Researcher: A leucine sits on a helix between arginines at this site on the ribonuclease P protein component from Rhizobiaceae. The target sequence is MSEEDNKKPVGRLKSRSQFLVVRNGERRKGPLFLLEVLNRNDVTLIPRIGFTVTKKQGDAVRRNRIRRRLKEAVRLSAKKILKPGHDYVIIAKRDVLFASFEDLCTHFIERVN

The starting 63-residue minibinder is MKGIEKYSPEEQEIIRYYEKRIEAAGDDAIEVVDLIHELYNAMPKGEKQLQAIEIMMEEYLDL

Predicted complex (target, then binder):
């Protein structure tokens, strides 16, 4: 696997039930996306992250591009900054398509911290 | 919502109310997510509630 050599692995949220549970957590609004954060109160659990795009934001090509840009920005820093025992969901705004990659990374780090 | 006819008249009314609001939200993913969550909390707990939410998430969201 080509993940960076960080101290902690990062998991993925994949099921709709997992996403529903995270909605009960904290919400951190930003200009490019909303970050939802749920503290599961168990530091032995690896952090997990999920991505949400609305189908109205475009066709499959556009939606995949939004997801890909966010996944790349997250991949660079997630292992360093995501906290054990926490689940995270990024809810993307359309502006993700037009933001610089540097802005995506910066805003992600700011919303997590 | 696909399959809405298998819900009670009261449940259908709730679902349609939120469906109209979600459609009005357009491409605002944050509002769509909020409305689906409100729908979840507005429906009686149970398997039919969870099924409705899964259908709505599948119709409007890409996870």
């Amino acid at each position: 696997m080509s993940e960076e050599d960080n101290k902690k692995p990062v998991g993925r949220l994949k099921s709709r039930s997992q996403f529903l549970v995270v909605r009960n957590g904290e919400r951190r609004k930003g200009p490019l996306f909303l970050l939802e954060v749920l503290n599961r109160n168990d530091v032995t659990l690896i952090p997990r992250i999920g991505f949400t795009v609305t189908k109205k934001q475009g066709d499959a090509v556009r939606r995949n591009r939004i997801r890909r840009r966010l996944k790349e920005a997250v991949r660079l820093s997630a292992k360093k900054i995501l906290k054990p025992g926490h689940d995270y969901v990024i809810i993307a705004k359309r502006d993700v398509l037009f933001a610089s990659f540097e802005d995506l990374c910066t805003h992600f780090i700011e919303r997590v911290n | 919502m696909k399959g809405i006819e298998k819900y009670s008249p009261e449940e259908q009314e709730i679902i349609r109310y939120y469906e109209k609001r979600i459609e009005a939200a357009g491409d605002d993913a944050i509002e769509v997510v909020d409305l689906i969550h409100e729908l979840y909390n507005a429906m009686p707990k149970g398997e039919k509630q969870l099924q409705a939410i899964e259908i709505m998430m599948e119709e409007y969201l890409d996870l």

Modeller: That is the target's Leu20, in a site rich in arginine and lysine. All structures and binding outcomes here are computed, not measured.

Researcher: Mutations are always in the binder. How does a variant with glutamate 58 to arginine, aspartate 62 to arginine and leucine 63 to valine stack up against the start?

Modeller: Behind it, as predicted. Asp62's salt bridge with the target's Arg63 gives way to like charges side by side, and Val63 shifts from the target's Arg16, Phe19 and Thr52 to Ser15 and Gln18. Repulsion plausibly contributes, though no mutation is isolated.

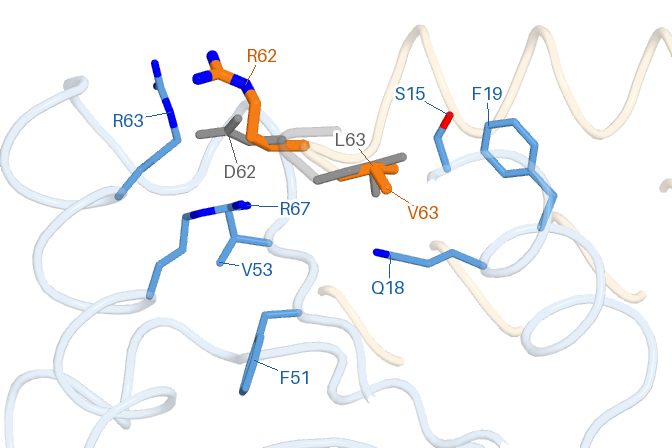
Aspartate 62 to arginine and leucine 63 to valine near the target's Phe19 and Arg63, with old side chains gray, new ones orange and target residues blue. In every panel, a dashed line is a polar contact in that particular model; some don't hold up in repeat predictions, and the text doesn't count them.

Researcher: Your verdict on glutamate 23 to arginine, valine 33 to isoleucine and glutamate 54 to lysine?

Modeller: Far looser predicted binding, with no reliable placement of the binder. Originally Glu23 pairs with the target's Lys56, Glu54 lies against Arg16, and Val33 meets Arg23 and Ile91. Turning acids into bases probably suits this positive surface poorly.

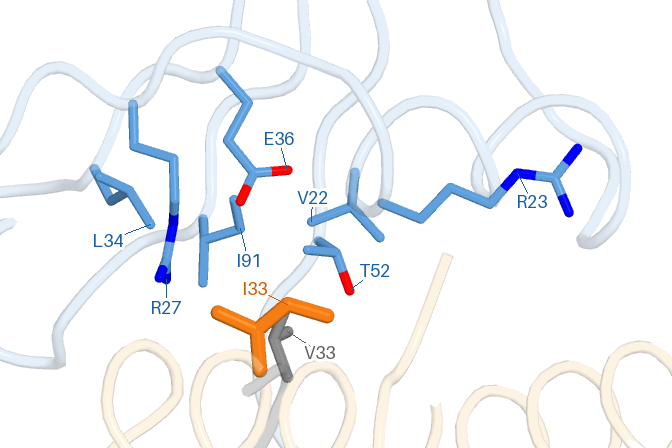
Valine 33 to isoleucine, with the target's Arg23 and Ile91.

Researcher: Is binding better after leucine 63 to lysine alone?

Modeller: No, it is predicted to be much worse, and the pose is uncertain. Leu63 rests against the target's Arg16, Phe19 and Thr52, with a backbone hydrogen bond to Arg67. Those arginines may repel a lysine.

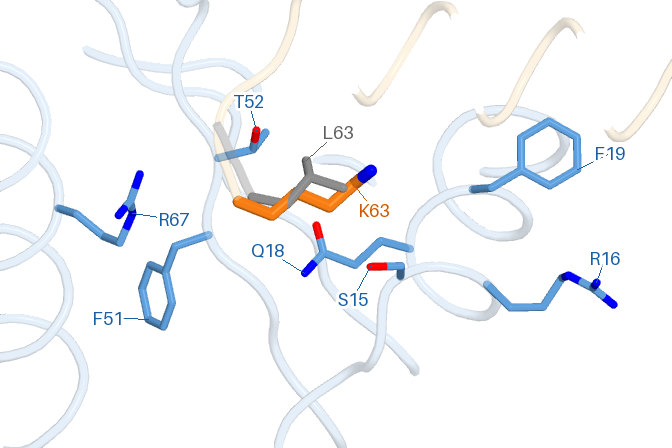
Leucine 63 to lysine, with the target's Arg16, Phe19 and Arg67.

Researcher: How do glutamine 49 to glycine, leucine 50 to phenylalanine and leucine 61 to isoleucine compare?

Modeller: Ahead in the predictions, so this becomes the parent sequence, the base for further mutations. Leu50 has no lasting contact, whereas Phe50 reaches the target's Ser17 and Leu20, and the binder's Tyr40 also meets Leu20. Ile61 keeps the target's Thr52 but loses Thr54, and position 49 stays off the interface. Covering Leu20 may help, but the mutations share the credit.

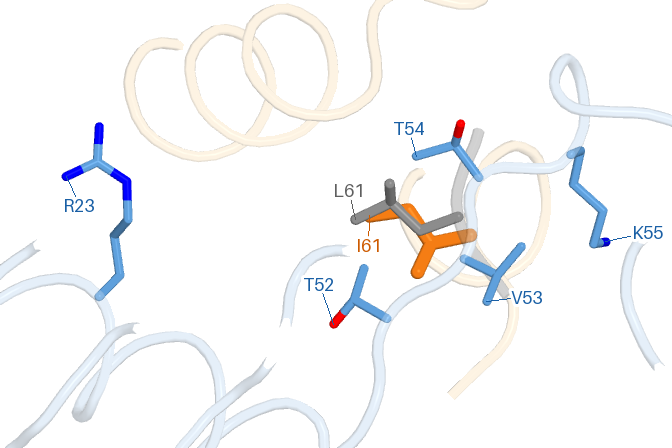
Leucine 61 to isoleucine, with the target's Thr52 and Thr54.

Researcher: Tighter or looser with methionine 57 to arginine?

Modeller: About the same, as modelled, so it is not kept. Arg57 trades the target's Arg16 and Leu20 for Phe19. Positive charge seems tolerable here, perhaps because arginine can lie along an aromatic ring.

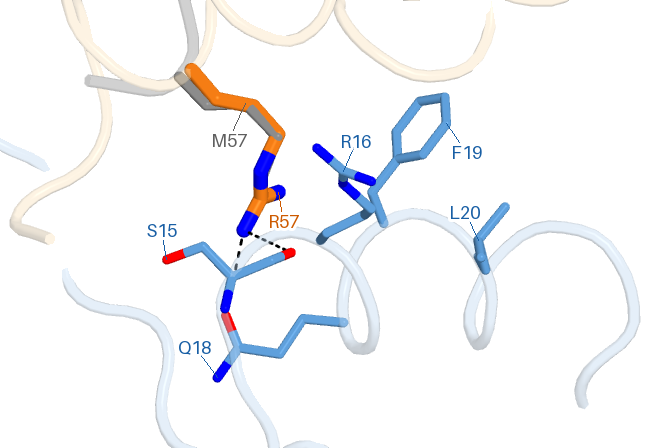
Methionine 57 to arginine, with the target's Arg16, Phe19 and Leu20.

Researcher: Does isoleucine 53 to tyrosine improve binding?

Modeller: Yes, predicted binding is better, and this is the new parent sequence. Ile53 touches only the target's Leu20, while Tyr53 lies against Arg16 and Leu20 and hydrogen bonds to their backbone. A ring tipped with a hydroxyl apparently suits this helix.

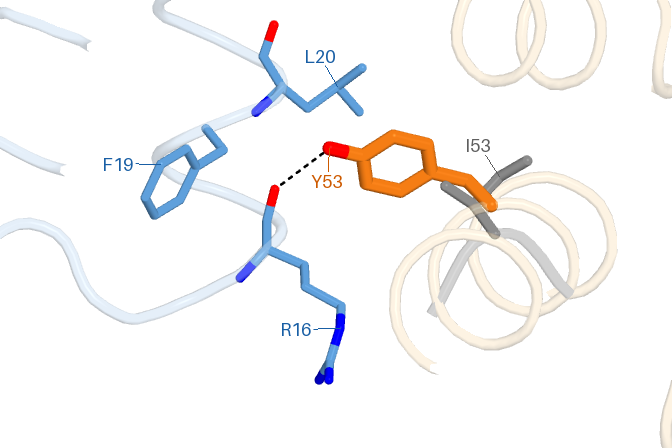
Isoleucine 53 to tyrosine, with the target's Arg16 and Leu20.

Researcher: Where does isoleucine 30 to valine stand against that parent?

Modeller: Roughly level in the model, and not adopted. Val30 keeps the target's Leu34 and adds Ile91, so either branched side chain seems to fit this hydrophobic patch.

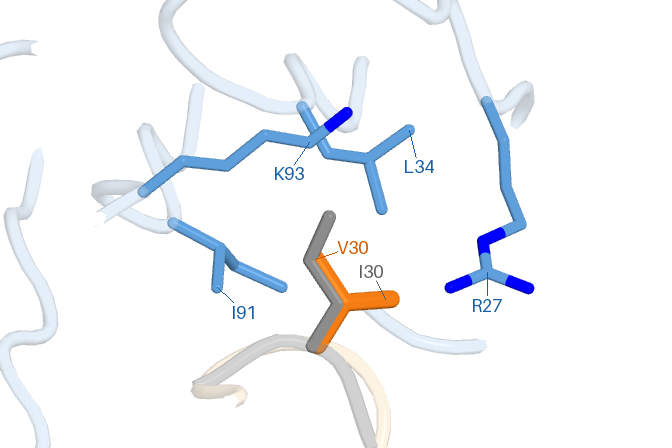
Isoleucine 30 to valine, with the target's Leu34 and Ile91.

Researcher: And the verdict on tyrosine 60 to phenylalanine?

Modeller: The same predicted binding, so Tyr60 stays. Both residues hydrogen bond to the target's Thr54 and Lys55 through their own backbone, which probably makes the hydroxyl dispensable.

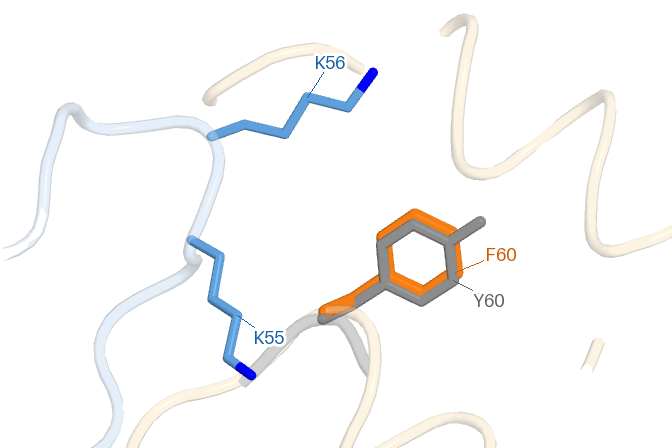
Tyrosine 60 to phenylalanine, with the target's Lys55 and Lys56.

Researcher: Is binding better after glutamate 54 to aspartate?

Modeller: Not better; essentially unchanged by prediction, so Glu54 remains. The shorter acid forms a salt bridge with the target's Arg16 where glutamate simply leans on it, but an exposed ion pair may add little.

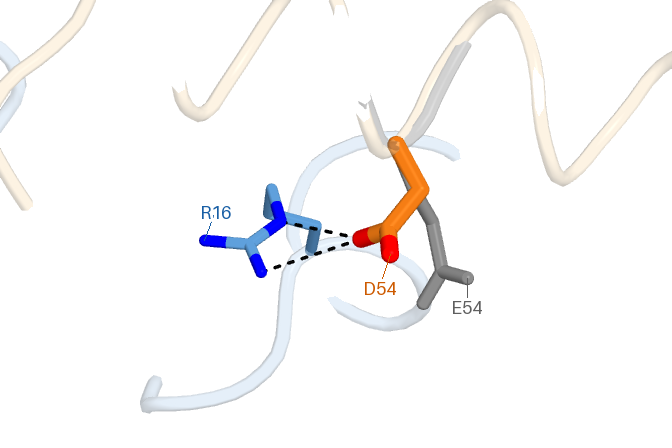
Glutamate 54 to aspartate, with the target's Arg16.

Researcher: How do tyrosine 40 to aspartate, phenylalanine 50 to tyrosine and glutamate 59 to aspartate stack up?

Modeller: Predicted to fall behind. Tyr50 adds a hydrogen bond to the backbone of the target's Ser17, and position 59 still only grazes Lys55. Asp40 replaces a ring with a charge against hydrophobic Leu20, a plausible but unproven cost.

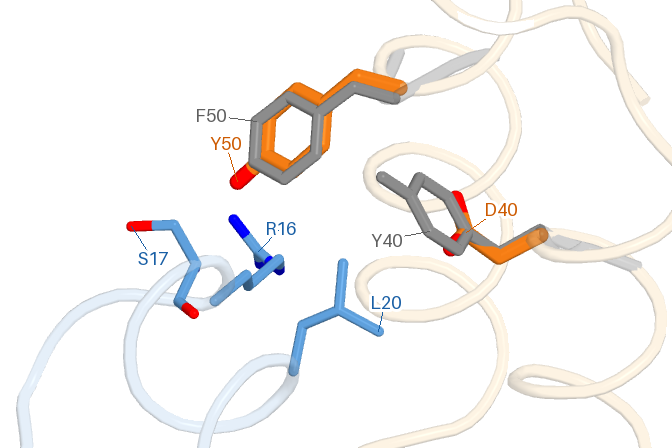
Phenylalanine 50 to tyrosine and tyrosine 40 to aspartate, with the target's Ser17 and Leu20.

Researcher: Tighter or looser with glutamate 23 to methionine, glutamate 54 to threonine and glutamate 58 to aspartate?

Modeller: Looser, the model suggests. Met23 gives up the salt bridge to the target's Lys56, while Thr54 still touches Arg16 and Asp58 pairs with it. The binder's Asp62 also loses its bridge to Arg67. Shedding negative charge may outweigh the new pairing.

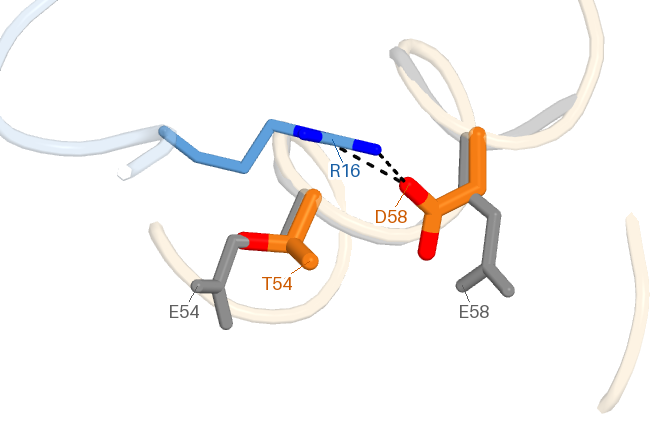
Glutamate 58 to aspartate and glutamate 54 to threonine, with the target's Arg16.

Researcher: Does aspartate 27 to glutamate bind better?

Modeller: No, predicted binding holds steady, and Asp27 stays. Glu27 leaves the target's Lys56 and Gln57 but keeps the salt bridge to Arg94, so either acid seems adequate.

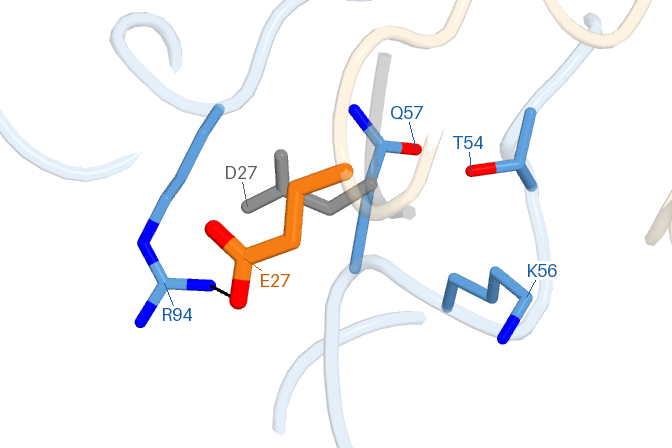
Aspartate 27 to glutamate, with the target's Lys56, Gln57 and Arg94.

Researcher: How do tyrosine 40 to leucine, glutamate 59 to phenylalanine and isoleucine 61 to valine compare?

Modeller: Roughly level by prediction, and not carried forward. Leu40 still covers the target's Leu20, and Phe59 gains a backbone hydrogen bond to Lys55. The smaller Val61 only brushes Thr52 and Thr54, and the binder's Tyr53 loses Arg16. Gains and losses may cancel.

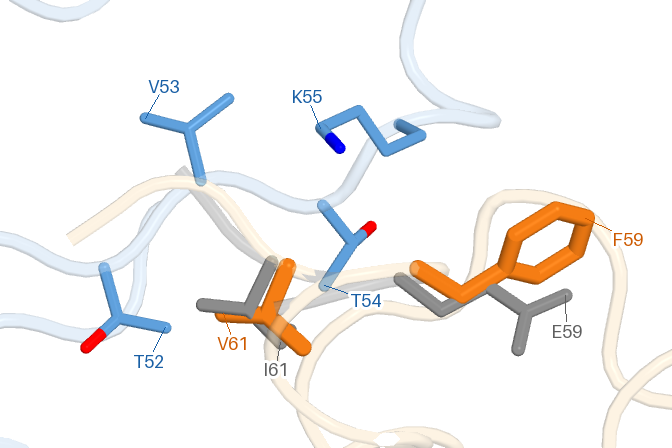
Isoleucine 61 to valine and glutamate 59 to phenylalanine, with the target's Thr52, Thr54 and Lys55.

Researcher: Your verdict on alanine 29 to arginine, valine 33 to serine and leucine 63 to isoleucine?

Modeller: Much looser, as computed. Arg29 adds the target's Ala92 to its contact with Thr54, and Ile63 reaches beyond Phe19 to Lys14 and Arg16. Ser33 hydrogen bonds to Arg23 but abandons Ile91. Lost hydrophobic packing and added positive charge are both suspects.

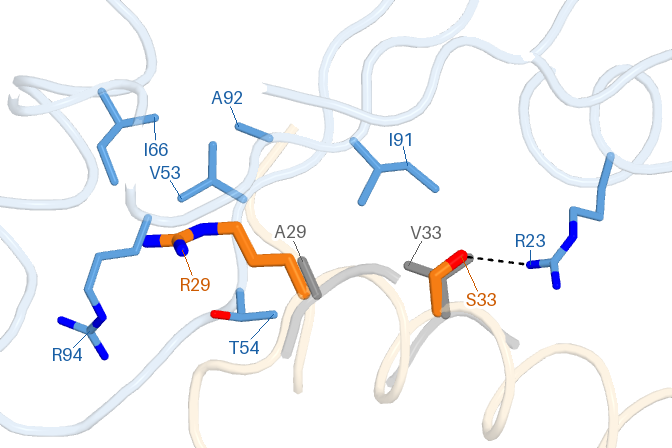
Alanine 29 to arginine and valine 33 to serine, with the target's Arg23, Thr54 and Ile91.

Researcher: Is binding better after leucine 63 to tryptophan?

Modeller: No, it is predicted to be worse. Leu63 touches only the target's Phe19 in this parent, while Trp63 also spreads over Lys14, Ser15 and Arg16. The binder's Tyr53 loses its hydrogen bond to Leu20, but so it does in the level Glu27 variant. The contacts do not explain the drop.

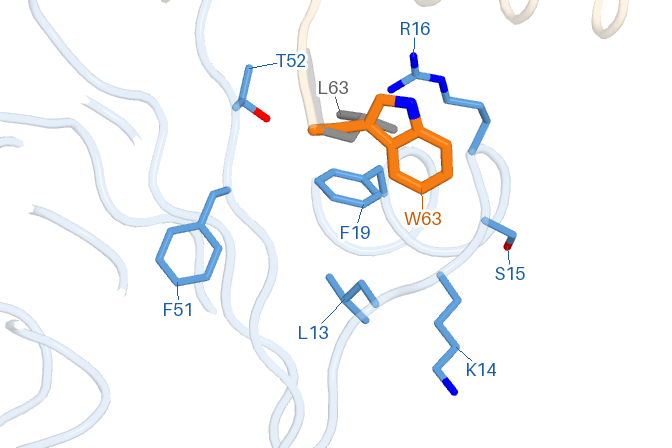
Leucine 63 to tryptophan, with the target's Lys14, Arg16 and Phe19.

Researcher: Where do aspartate 27 to glycine, methionine 57 to tryptophan and aspartate 62 to lysine land?

Modeller: Far behind, in the predictions. Trp57 extends from the target's Arg16 to Phe19 and Thr52, but Gly27 forfeits the salt bridge to Arg94. Lys62 loses the bridges to Arg63 and Arg67 and the backbone hydrogen bond to Val53. Removing those acids is the likeliest cause.

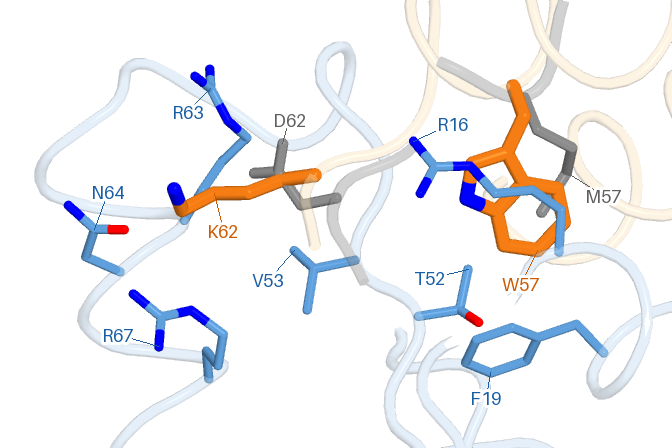
Aspartate 62 to lysine and methionine 57 to tryptophan, with the target's Phe19, Arg63 and Arg67.

Researcher: Tighter or looser with histidine 37 to alanine, methionine 57 to arginine and leucine 63 to alanine?

Modeller: Predicted tighter, making this the parent sequence. Ala37 keeps histidine's contact with the target's Arg23, and Arg57 touches Phe19 as well as Arg16, while Ala63 lets go of Phe19. Arg57 alone is level in an earlier parent, so the smaller neighbor may give it room, though the mutations cannot be separated.

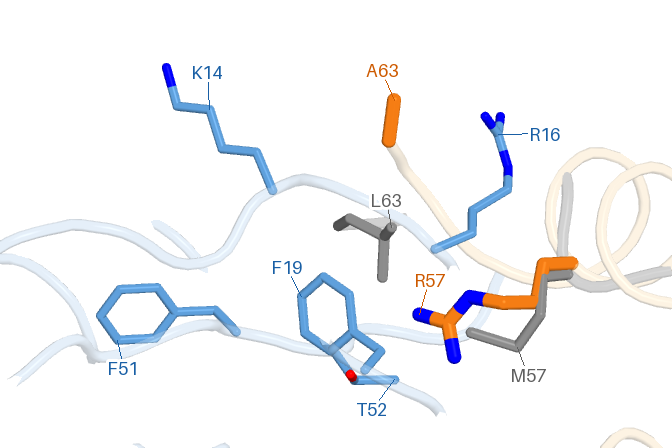
Methionine 57 to arginine and leucine 63 to alanine, with the target's Arg16 and Phe19.

Researcher: Is binding better after returning isoleucine 61 to leucine?

Modeller: No, the model makes it worse. Leu61 touches the target's Thr54 as well as Thr52, but the binder's Val32 loses Thr54. Isoleucine's shape may fit better beside the target's strand, and may have contributed to the earlier gain.

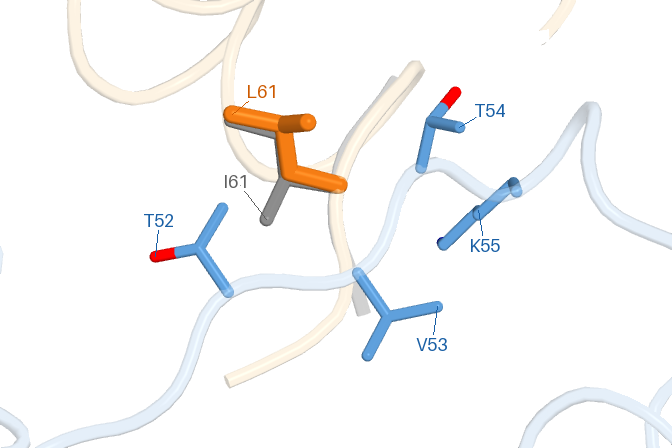
Isoleucine 61 to leucine, with the target's Thr52 and Thr54.

Researcher: Which design comes out best overall?

Modeller: The one carrying Ala37, Gly49, Phe50, Tyr53, Arg57, Ile61 and Ala63, with a confidently modelled interface and far better predicted binding than the start. Its sequence is MKGIEKYSPEEQEIIRYYEKRIEAAGDDAIEVVDLIAELYNAMPKGEKGFQAYEIMREEYIDA

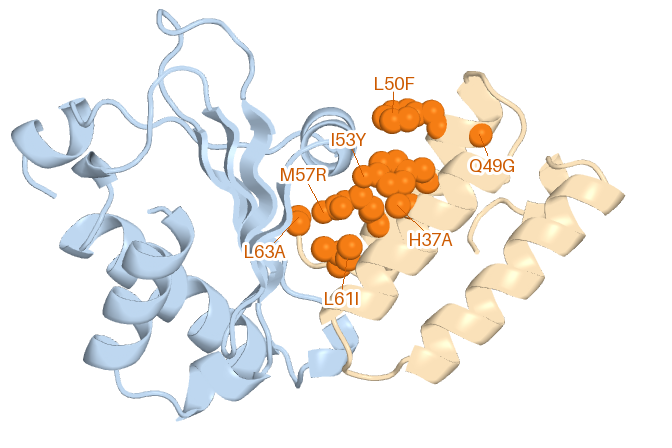
The whole final complex, target pale blue and binder pale orange, with side chains that differ from the start as orange spheres.

Researcher: What does this target want from a binder?

Modeller: The predictions favor hydrophobic cover for the target's Leu20 from binder positions 40, 50 and 53, with the clearest evidence for Tyr53 and its hydrogen bond to the backbone of Arg16. They favor branched hydrophobic residues at 30 and 33 against the target's Leu34 and Ile91, isoleucine at 61 against Thr52, and, as a set, Ala37, Arg57 and Ala63.

Acids suit the basic surroundings: the binder's Asp62 pairs with the target's Arg63 and Arg67, and Asp34 with Arg23 and Arg27. Binder positions 58, 60 and 62 also supply backbone hydrogen bonds to the target's Lys55 and Val53. The predictions argue against lysine or tryptophan at 63 and, less directly, against stripping acids from 23, 27, 54 or 62, or putting small polar residues at 33 or 40. Extra contacts alone do not reliably improve predicted binding.